The target is a phage tail terminator family protein from an unclassified Paenibacillus.

Target sequence: MITVNDMRIGVVSALERLFPDVPVNSEGSGQGTRGPCLHVELASVSQVRIFGRRYKRTHSFVIRYIPGESTQASNDEFHGKGERLCEGLELIEAGGGLCRGSDMKYEIAEGVLHFSVNYGFHVMREQAQGTKMRHLEQEGTVKDG

Starting minibinder sequence: QYYYLTPEELAAELFKGLDAVKKGEKPPDDLFENEEDVKAAEKLVKEDPEILELYEKLKKENQ

Predicted starting complex, target first:
Amino acid sequence: MITVNDMRIGVVSALERLFPDVPVNSEGSGQGTRGPCLHVELASVSQVRIFGRRYKRTHSFVIRYIPGESTQASNDEFHGKGERLCEGLELIEAGGGLCRGSDMKYEIAEGVLHFSVNYGFHVMREQAQGTKMRHLEQEGTVKDG
Amino acid sequence: QYYYLTPEELAAELFKGLDAVKKGEKPPDDLFENEEDVKAAEKLVKEDPEILELYEKLKKENQ
């Protein structure tokens, strides 16, 4: 099973593997920023009905590469980082499974690279049944949640 | 409330439901509410690589 927090951990782990010399910060309040860093934000979680009681839950991440205070990153360096992010985040390991990134996009603004990616999994809405029907309670062994 | 639905579980539901529809049989209880749900399920299998892989594996095992 994979949770929202498993997704966050998976993204951080992938970034640490991809850029081992760059600290990764997720949702922490003001960390020291003397050297370059990567900030990971879970910007939104959306949920869309697909069929019946099955929904797709999508996690939208924003990853910001911030050069160090004494480092001035060129556009070539930013685009290099952006391309490596596209490649490195295409498949990540989260909650013991593989998740494919989608809707990848990056922008360079105000000396920061802003990279966006989505990861999703499916959920099922719990049945709101008032009374049990004995003959139907044995439907499917995977209903245990 | 919502429970996580594994890719394996979803692929199994999709296989059973879409196979029933293909054979003109009634799909499992409340799986599809209408024709649009069937189309959405078919689209999901076609467009989600992980679901497609698992779906095709089930299809081979039941052929």

Every structure and outcome described here is a computed prediction rather than a measurement.

The first design combines Y2D, Y3V, Y4E and A41M. In the binder's strand, Tyr2 hydrogen-bonds to target Gln47 and lies against Tyr55, Val123 and Arg125, Tyr3 meets target Met124 and Glu126, and Tyr4 touches target Met1, Ile2 and Phe121. Ala41, in the second helix, touches target Phe51. The binder bearing these substitutions is predicted to stick about as well as the starting design, which is kept. Asp2 forms salt bridges with target Arg57 and Arg125, perhaps offsetting the loss of aromatic packing.

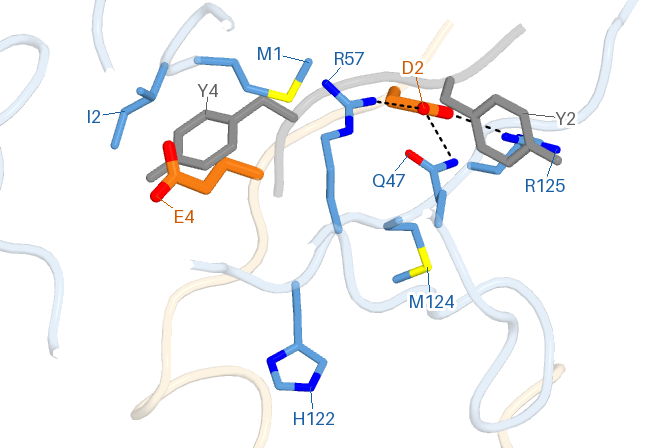
Y2D and Y4E near target Met1, Gln47, Arg57 and Arg125, with old side chains in gray, new ones in orange and target residues in blue. These views use one predicted model apiece and draw its polar contacts as dashes; a bond that most other predictions lack is treated as absent in the text.

L5F alters the loop after the strand, where Leu5 rests against target Arg54, His122 and Val123 and forms a backbone hydrogen bond with His122. The model says that L5F weakens the interface, and it is dropped. Phe5 keeps these contacts and also reaches target Met124, so lost contacts do not explain the result. A rigid ring may simply fit this site less comfortably.

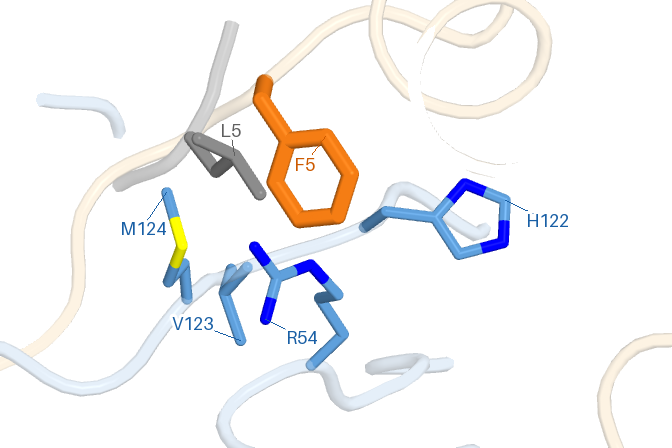
L5F beside target Arg54, His122, Val123 and Met124.

Y3R, E9M, F32L and A40L are tried together. Tyr3 hydrogen-bonds to target Glu126, Glu9 in the first helix has no lasting partner, the loop residue Phe32 touches target Phe51, and Ala40 in the second helix touches target Ile50. On balance, predicted binding is about unchanged, and the starting design stays. Arg3 forms a salt bridge with target Glu126 and the new leucines keep the old contacts, while binder Glu33 loses its salt bridge to target Arg49. Gains and losses may cancel.

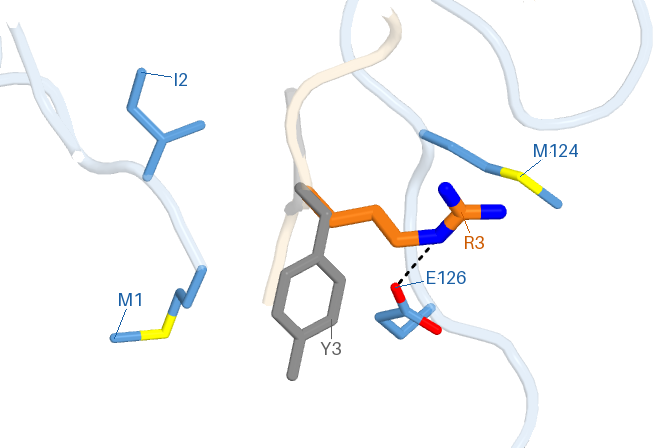
Y3R near target Met124 and Glu126, with the old binder laid onto the new pose.

L10Q puts a polar amide in the first helix, where Leu10 lies against target Phe51 and His122. Predicted affinity for this variant goes down, so leucine is retained. Gln10 still touches target His122 and makes a backbone hydrogen bond to Arg54, but it no longer reaches Phe51. That aromatic ring probably needs a nonpolar neighbour here.

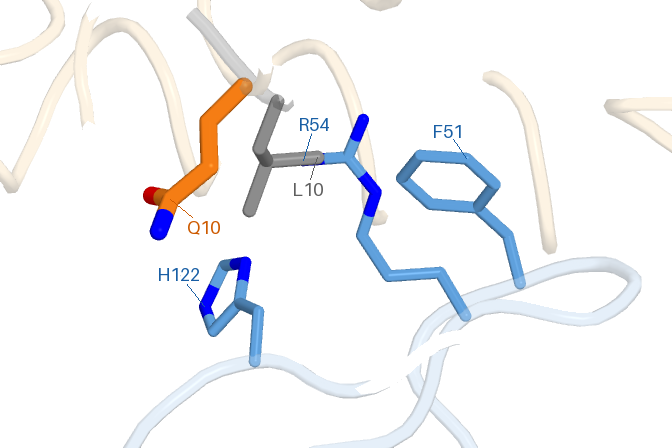
L10Q with target Phe51, Arg54 and His122.

Y3R is next made alone, replacing the tyrosine that pairs with the backbone of target Met124 and hydrogen-bonds to Glu126. Introducing it improves predicted binding, and this becomes the best design so far. Arg3 keeps the backbone pairing and lies along both target Met124 and Glu126. No salt bridge appears in this model, so the benefit may come from packing by the long side chain or from a looser attraction to the glutamate. The accompanying substitutions may have masked it earlier.

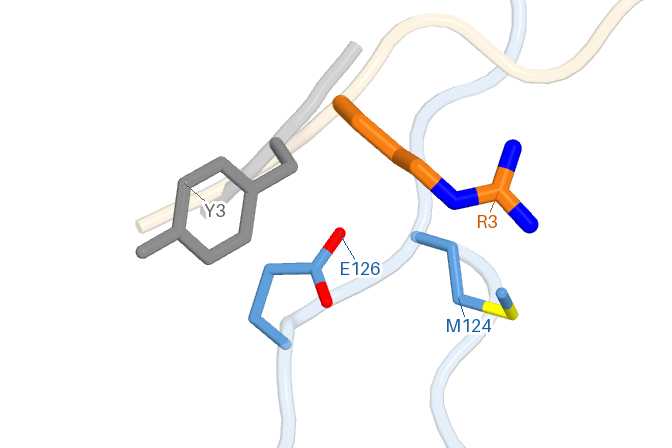
Y3R alongside target Met124 and Glu126.

With Arg3 in place, a design adds Y2R, L5K, E13N and D30E. Tyr2 and Leu5 cover the target strands around Val123, Glu13 in the first helix forms a salt bridge with target Arg54, and the loop residue Asp30 pairs with target Arg53 and Arg54. This binder is predicted to stick far worse than the best design so far and is discarded. The model cannot place it reliably, so its contacts are unknown. Adding positive charge against an arginine-rich surface is a plausible cause, though no single substitution can be blamed.

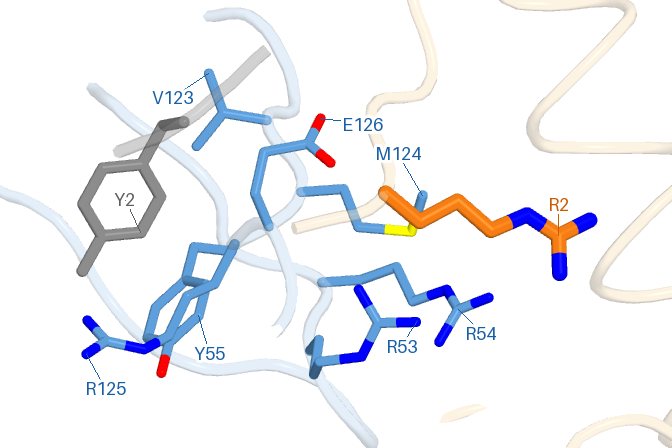
Y2R near target Tyr55, Val123 and Arg125, with the variant laid onto the earlier design's pose.

A41G removes the methyl group with which Ala41, in the second helix, touches target Phe51. According to the model, the interface remains about as strong, and the substitution is not adopted. Gly41 only grazes the ring, which suggests that this small contact contributes little.

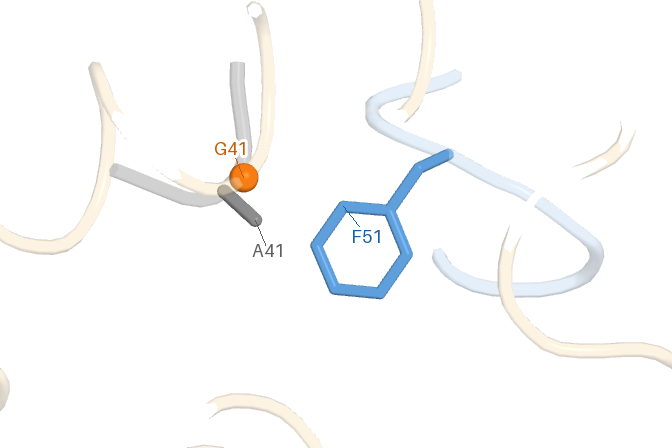
A41G next to target Phe51.

L5M offers a flexible side chain in place of the leucine lying against target Arg54, His122 and Val123. The predicted result is essentially unaffected binding, and Leu5 stays. Met5 keeps the contacts and adds target Met124, just as phenylalanine did. Their different outcomes probably reflect shape, since methionine can bend where a ring cannot.

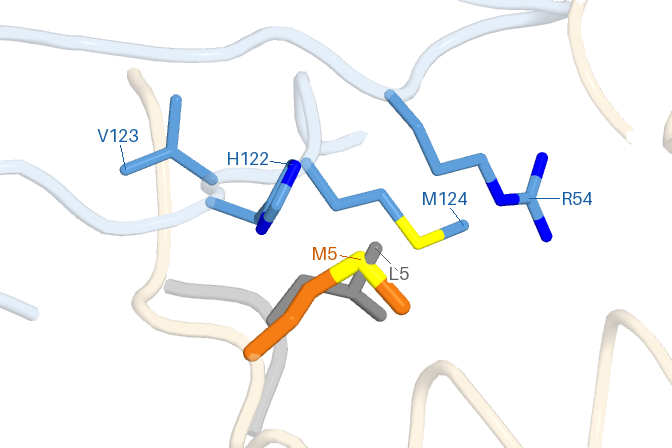
L5M among target Arg54, His122, Val123 and Met124.

L14F enlarges a first-helix leucine that touches target Phe51. Predicted affinity for the variant falls, and it is set aside. Phe14 still meets that ring, but binder Ala40 loses contact with target Ile50. The extra bulk may shift how the helices sit on the target, at a cost that new contacts from binder Asp30 and Glu33 do not repay.

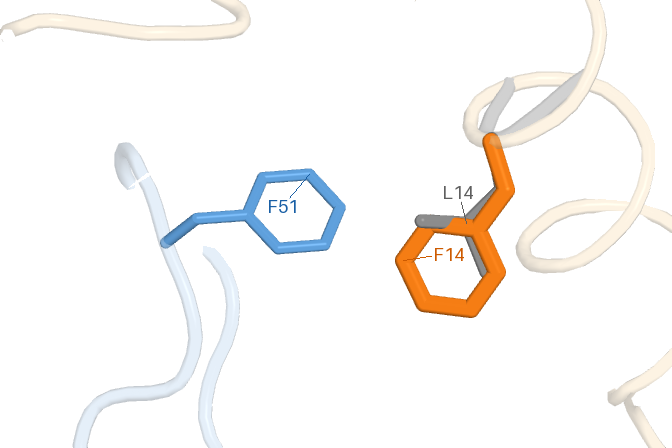
L14F and target Phe51, with the old binder laid onto the new pose.

Y4F removes the hydroxyl from a strand residue that lies against target Ile2 and Phe121. Making this change brings a gain in predicted binding, and Phe4 joins Arg3 in the best design so far. The ring keeps the same partners, while binder Tyr2 gains a backbone hydrogen bond with target Ile2 and contact with Arg57, giving up Met124. A wholly nonpolar ring probably suits this hydrophobic patch and may let the strand settle more closely.

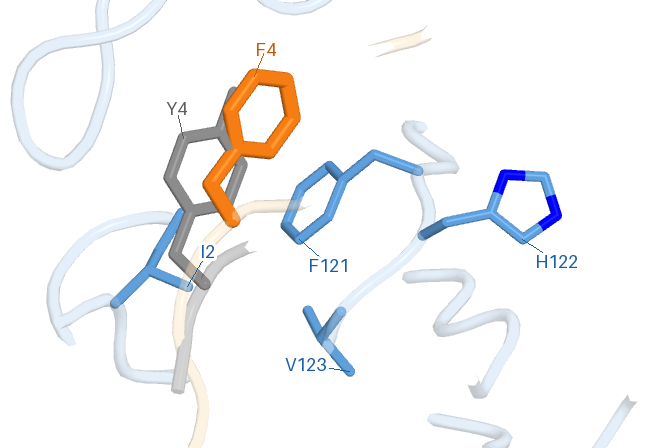
Y4F with target Ile2, Phe121, His122 and Val123.

L31I moves the branch point of a loop side chain that touches target Phe51. The binder carrying it is expected to hold about as well as the best design so far, which is unchanged. Ile31 maintains the contact, although binder Ala41 loses its own with the same ring. The exact shape at position 31 seems to matter little.

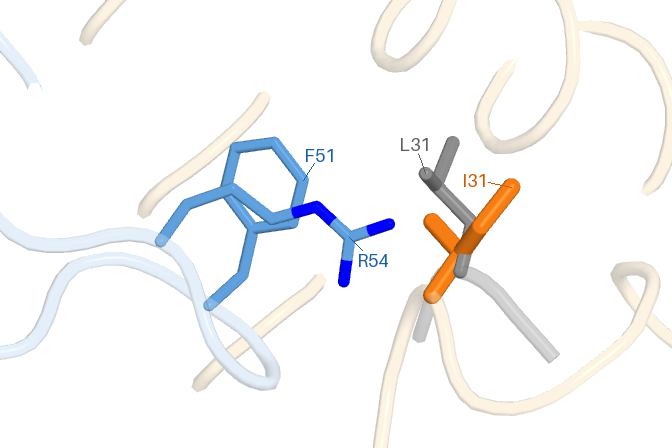
L31I near target Phe51 and Arg54.

D37Q neutralizes a second-helix residue that forms a salt bridge with target Arg49, touches Phe51 and hydrogen-bonds to the backbone of Gly52. The model finds the interface about equally strong, and Asp37 is kept. Gln37 loses the salt bridge but preserves the other interactions, so this charge pair appears dispensable.

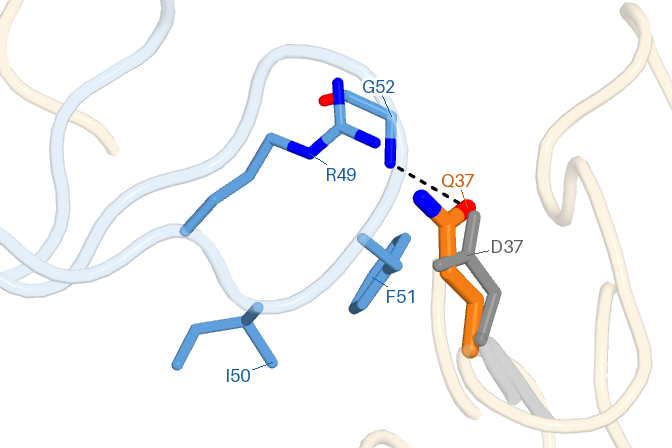
D37Q beside target Arg49, Ile50, Phe51 and Gly52.

L5Y places a hydroxyl-bearing ring where Leu5 meets target Arg54, His122 and Val123. The verdict is much poorer predicted binding, and the design is rejected. Tyr5 adds a hydrogen bond to target Arg54 and contact with Met124. However, binder Tyr2 loses its backbone bond to target Ile2 and its contact with Arg57, and binder Arg3 no longer packs against target Met124. As with phenylalanine, a ring seems to fit badly, here apparently disturbing the adjoining strand.

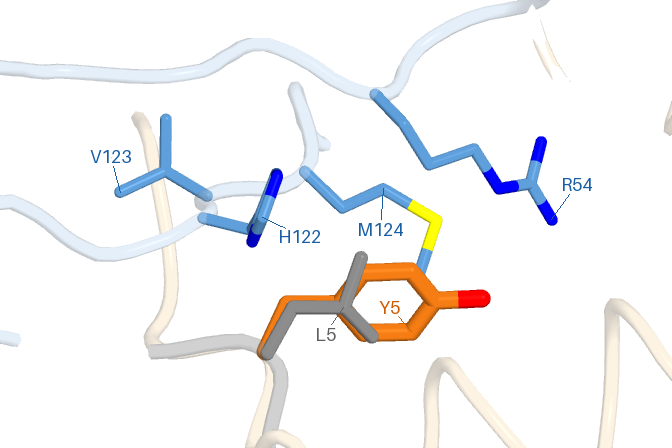
L5Y with target Arg54, His122, Val123 and Met124.

L10A shortens the first-helix leucine that spans target Phe51 and His122. Computed affinity for this variant drops, so Leu10 remains. Like glutamine before it, Ala10 keeps target His122 and gains a backbone hydrogen bond to Arg54 while losing Phe51. Binder Tyr2 also loses contacts, but the feature shared by both variants points to packing against target Phe51 as the likely contribution of leucine.

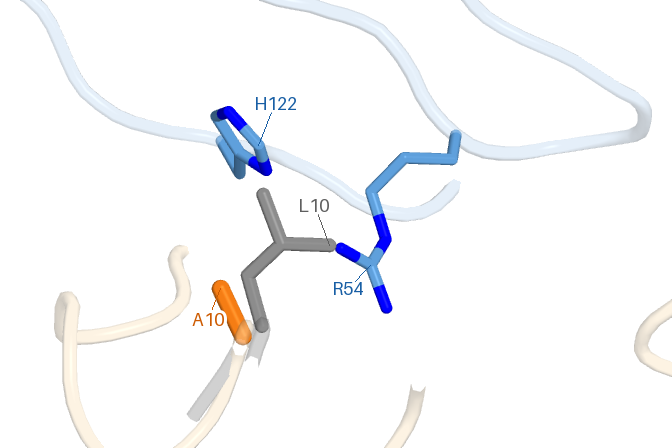
L10A near target Arg54 and His122, with the old binder laid onto the new pose.

T6S, E8K, E13D and L14I alter the first helix and the loop before it. Thr6 and Glu8 have no persistent target contact, Glu13 pairs with target Arg54, and Leu14 touches target Phe51. Introducing the set improves predicted binding, and all four are carried into the best design so far. Asp13 keeps the salt bridge and also packs against target Arg54, while Ile14 stays on target Phe51. Binder Leu31 leaves that ring and bonds to the backbone of target Gly52, which binder Asp37 releases. Shorter or more compact side chains may allow a closer fit, but no substitution can be credited individually.

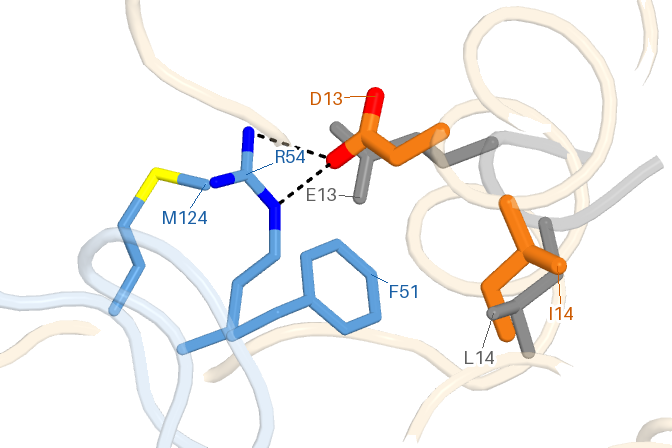
E13D and L14I with target Phe51, Arg54 and Met124.

Another design combines Y2F, L5F, L10I and L31Q. Beforehand, Tyr2 hydrogen-bonds to target Gln47, Leu5 lies against target Arg54 and His122 through Met124, Leu10 spans target Phe51 and His122, and Leu31 bonds to the backbone of target Gly52. The resulting binder is predicted to stick far less well than the best design so far and is not kept. Phe2 lacks the hydrogen bond to target Gln47, and Ile10 misses target Phe51, although Gln31 now touches it. These losses may add to the cost of L5F, which was unfavorable alone.

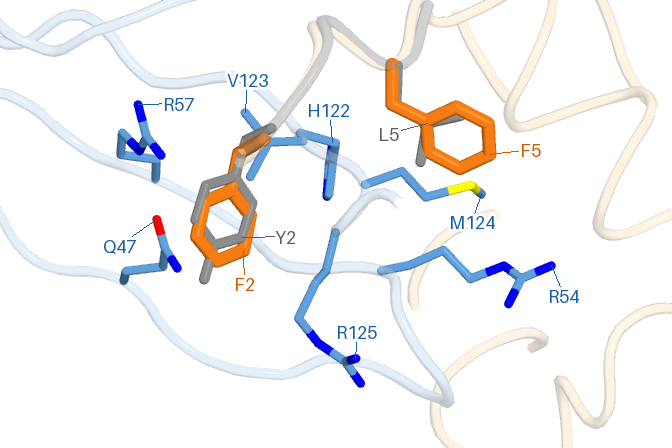
Y2F and L5F among target Gln47, Arg54, His122, Val123 and Arg125.

L5P, F32Y, E33N and D37S are made together. Leu5 pairs with the backbone of target His122, Phe32 and Asp37 touch target Phe51, and Glu33 and Asp37 form salt bridges with target Arg49. The model indicates a greatly weakened interface, and the design is abandoned. No dependable bound arrangement emerges, so any explanation is tentative. Proline lacks the amide hydrogen used in strand pairing, and removing the acidic partners of target Arg49 may compound the problem.

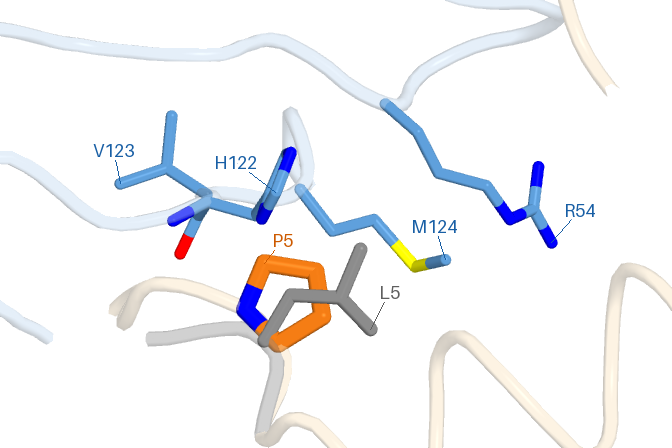
L5P near target Arg54, His122, Val123 and Met124, with the variant laid onto the earlier design's pose.

D30S removes the charge from a loop residue that forms salt bridges with target Arg53 and Arg54. Overall, predicted binding is about the same, and Asp30 is retained. Ser30 keeps only the backbone hydrogen bond to target Arg54, while binder Leu31 and Glu33 lose their links to target Gly52 and Arg49, respectively. These polar contacts may add little because water competes for them.

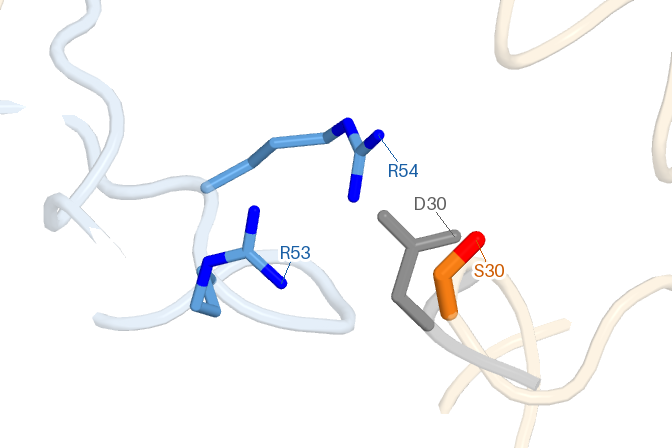
D30S beside target Arg53 and Arg54.

The best design overall carries Y3R, Y4F, T6S, E8K, E13D and L14I. It is predicted to bind far better than the starting design, and its interface is modelled with confidence.

Final sequence: QYRFLSPKELAADIFKGLDAVKKGEKPPDDLFENEEDVKAAEKLVKEDPEILELYEKLKKENQ

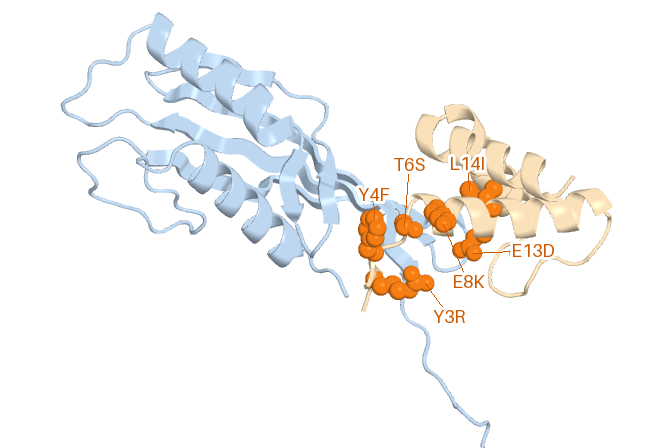
The whole final complex, with the target in pale blue, the binder in pale orange and the side chains that differ from the start as orange spheres.

The predictions favor a binder whose opening residues pair through their backbone with target Ile2, His122, Met124 and Glu126. Along this stretch, arginine is preferred to tyrosine at position 3, beside target Met124 and Glu126, and phenylalanine is preferred to tyrosine at position 4, against target Phe121. Binder Tyr2 offers broad packing and a hydrogen bond to target Gln47, although it was never changed alone. Position 5 is best served by a nonpolar side chain without a ring, either leucine or methionine.

The predictions also favor nonpolar packing around target Phe51, with leucine at binder position 10 and an aliphatic residue such as isoleucine or leucine at 14. Positions 31 and 41 tolerate small changes. Acidic residues at binder positions 13, 30, 33 and 37 complement target Arg49, Arg53 and Arg54, though the charge at either 30 or 37 can be spared. The changes to avoid are aromatic rings at 5 or 14, a small or polar residue at 10 and, on the weaker evidence of combined substitutions, proline at 5, positive charges at 2 and 5, or the removal of several acidic groups at once.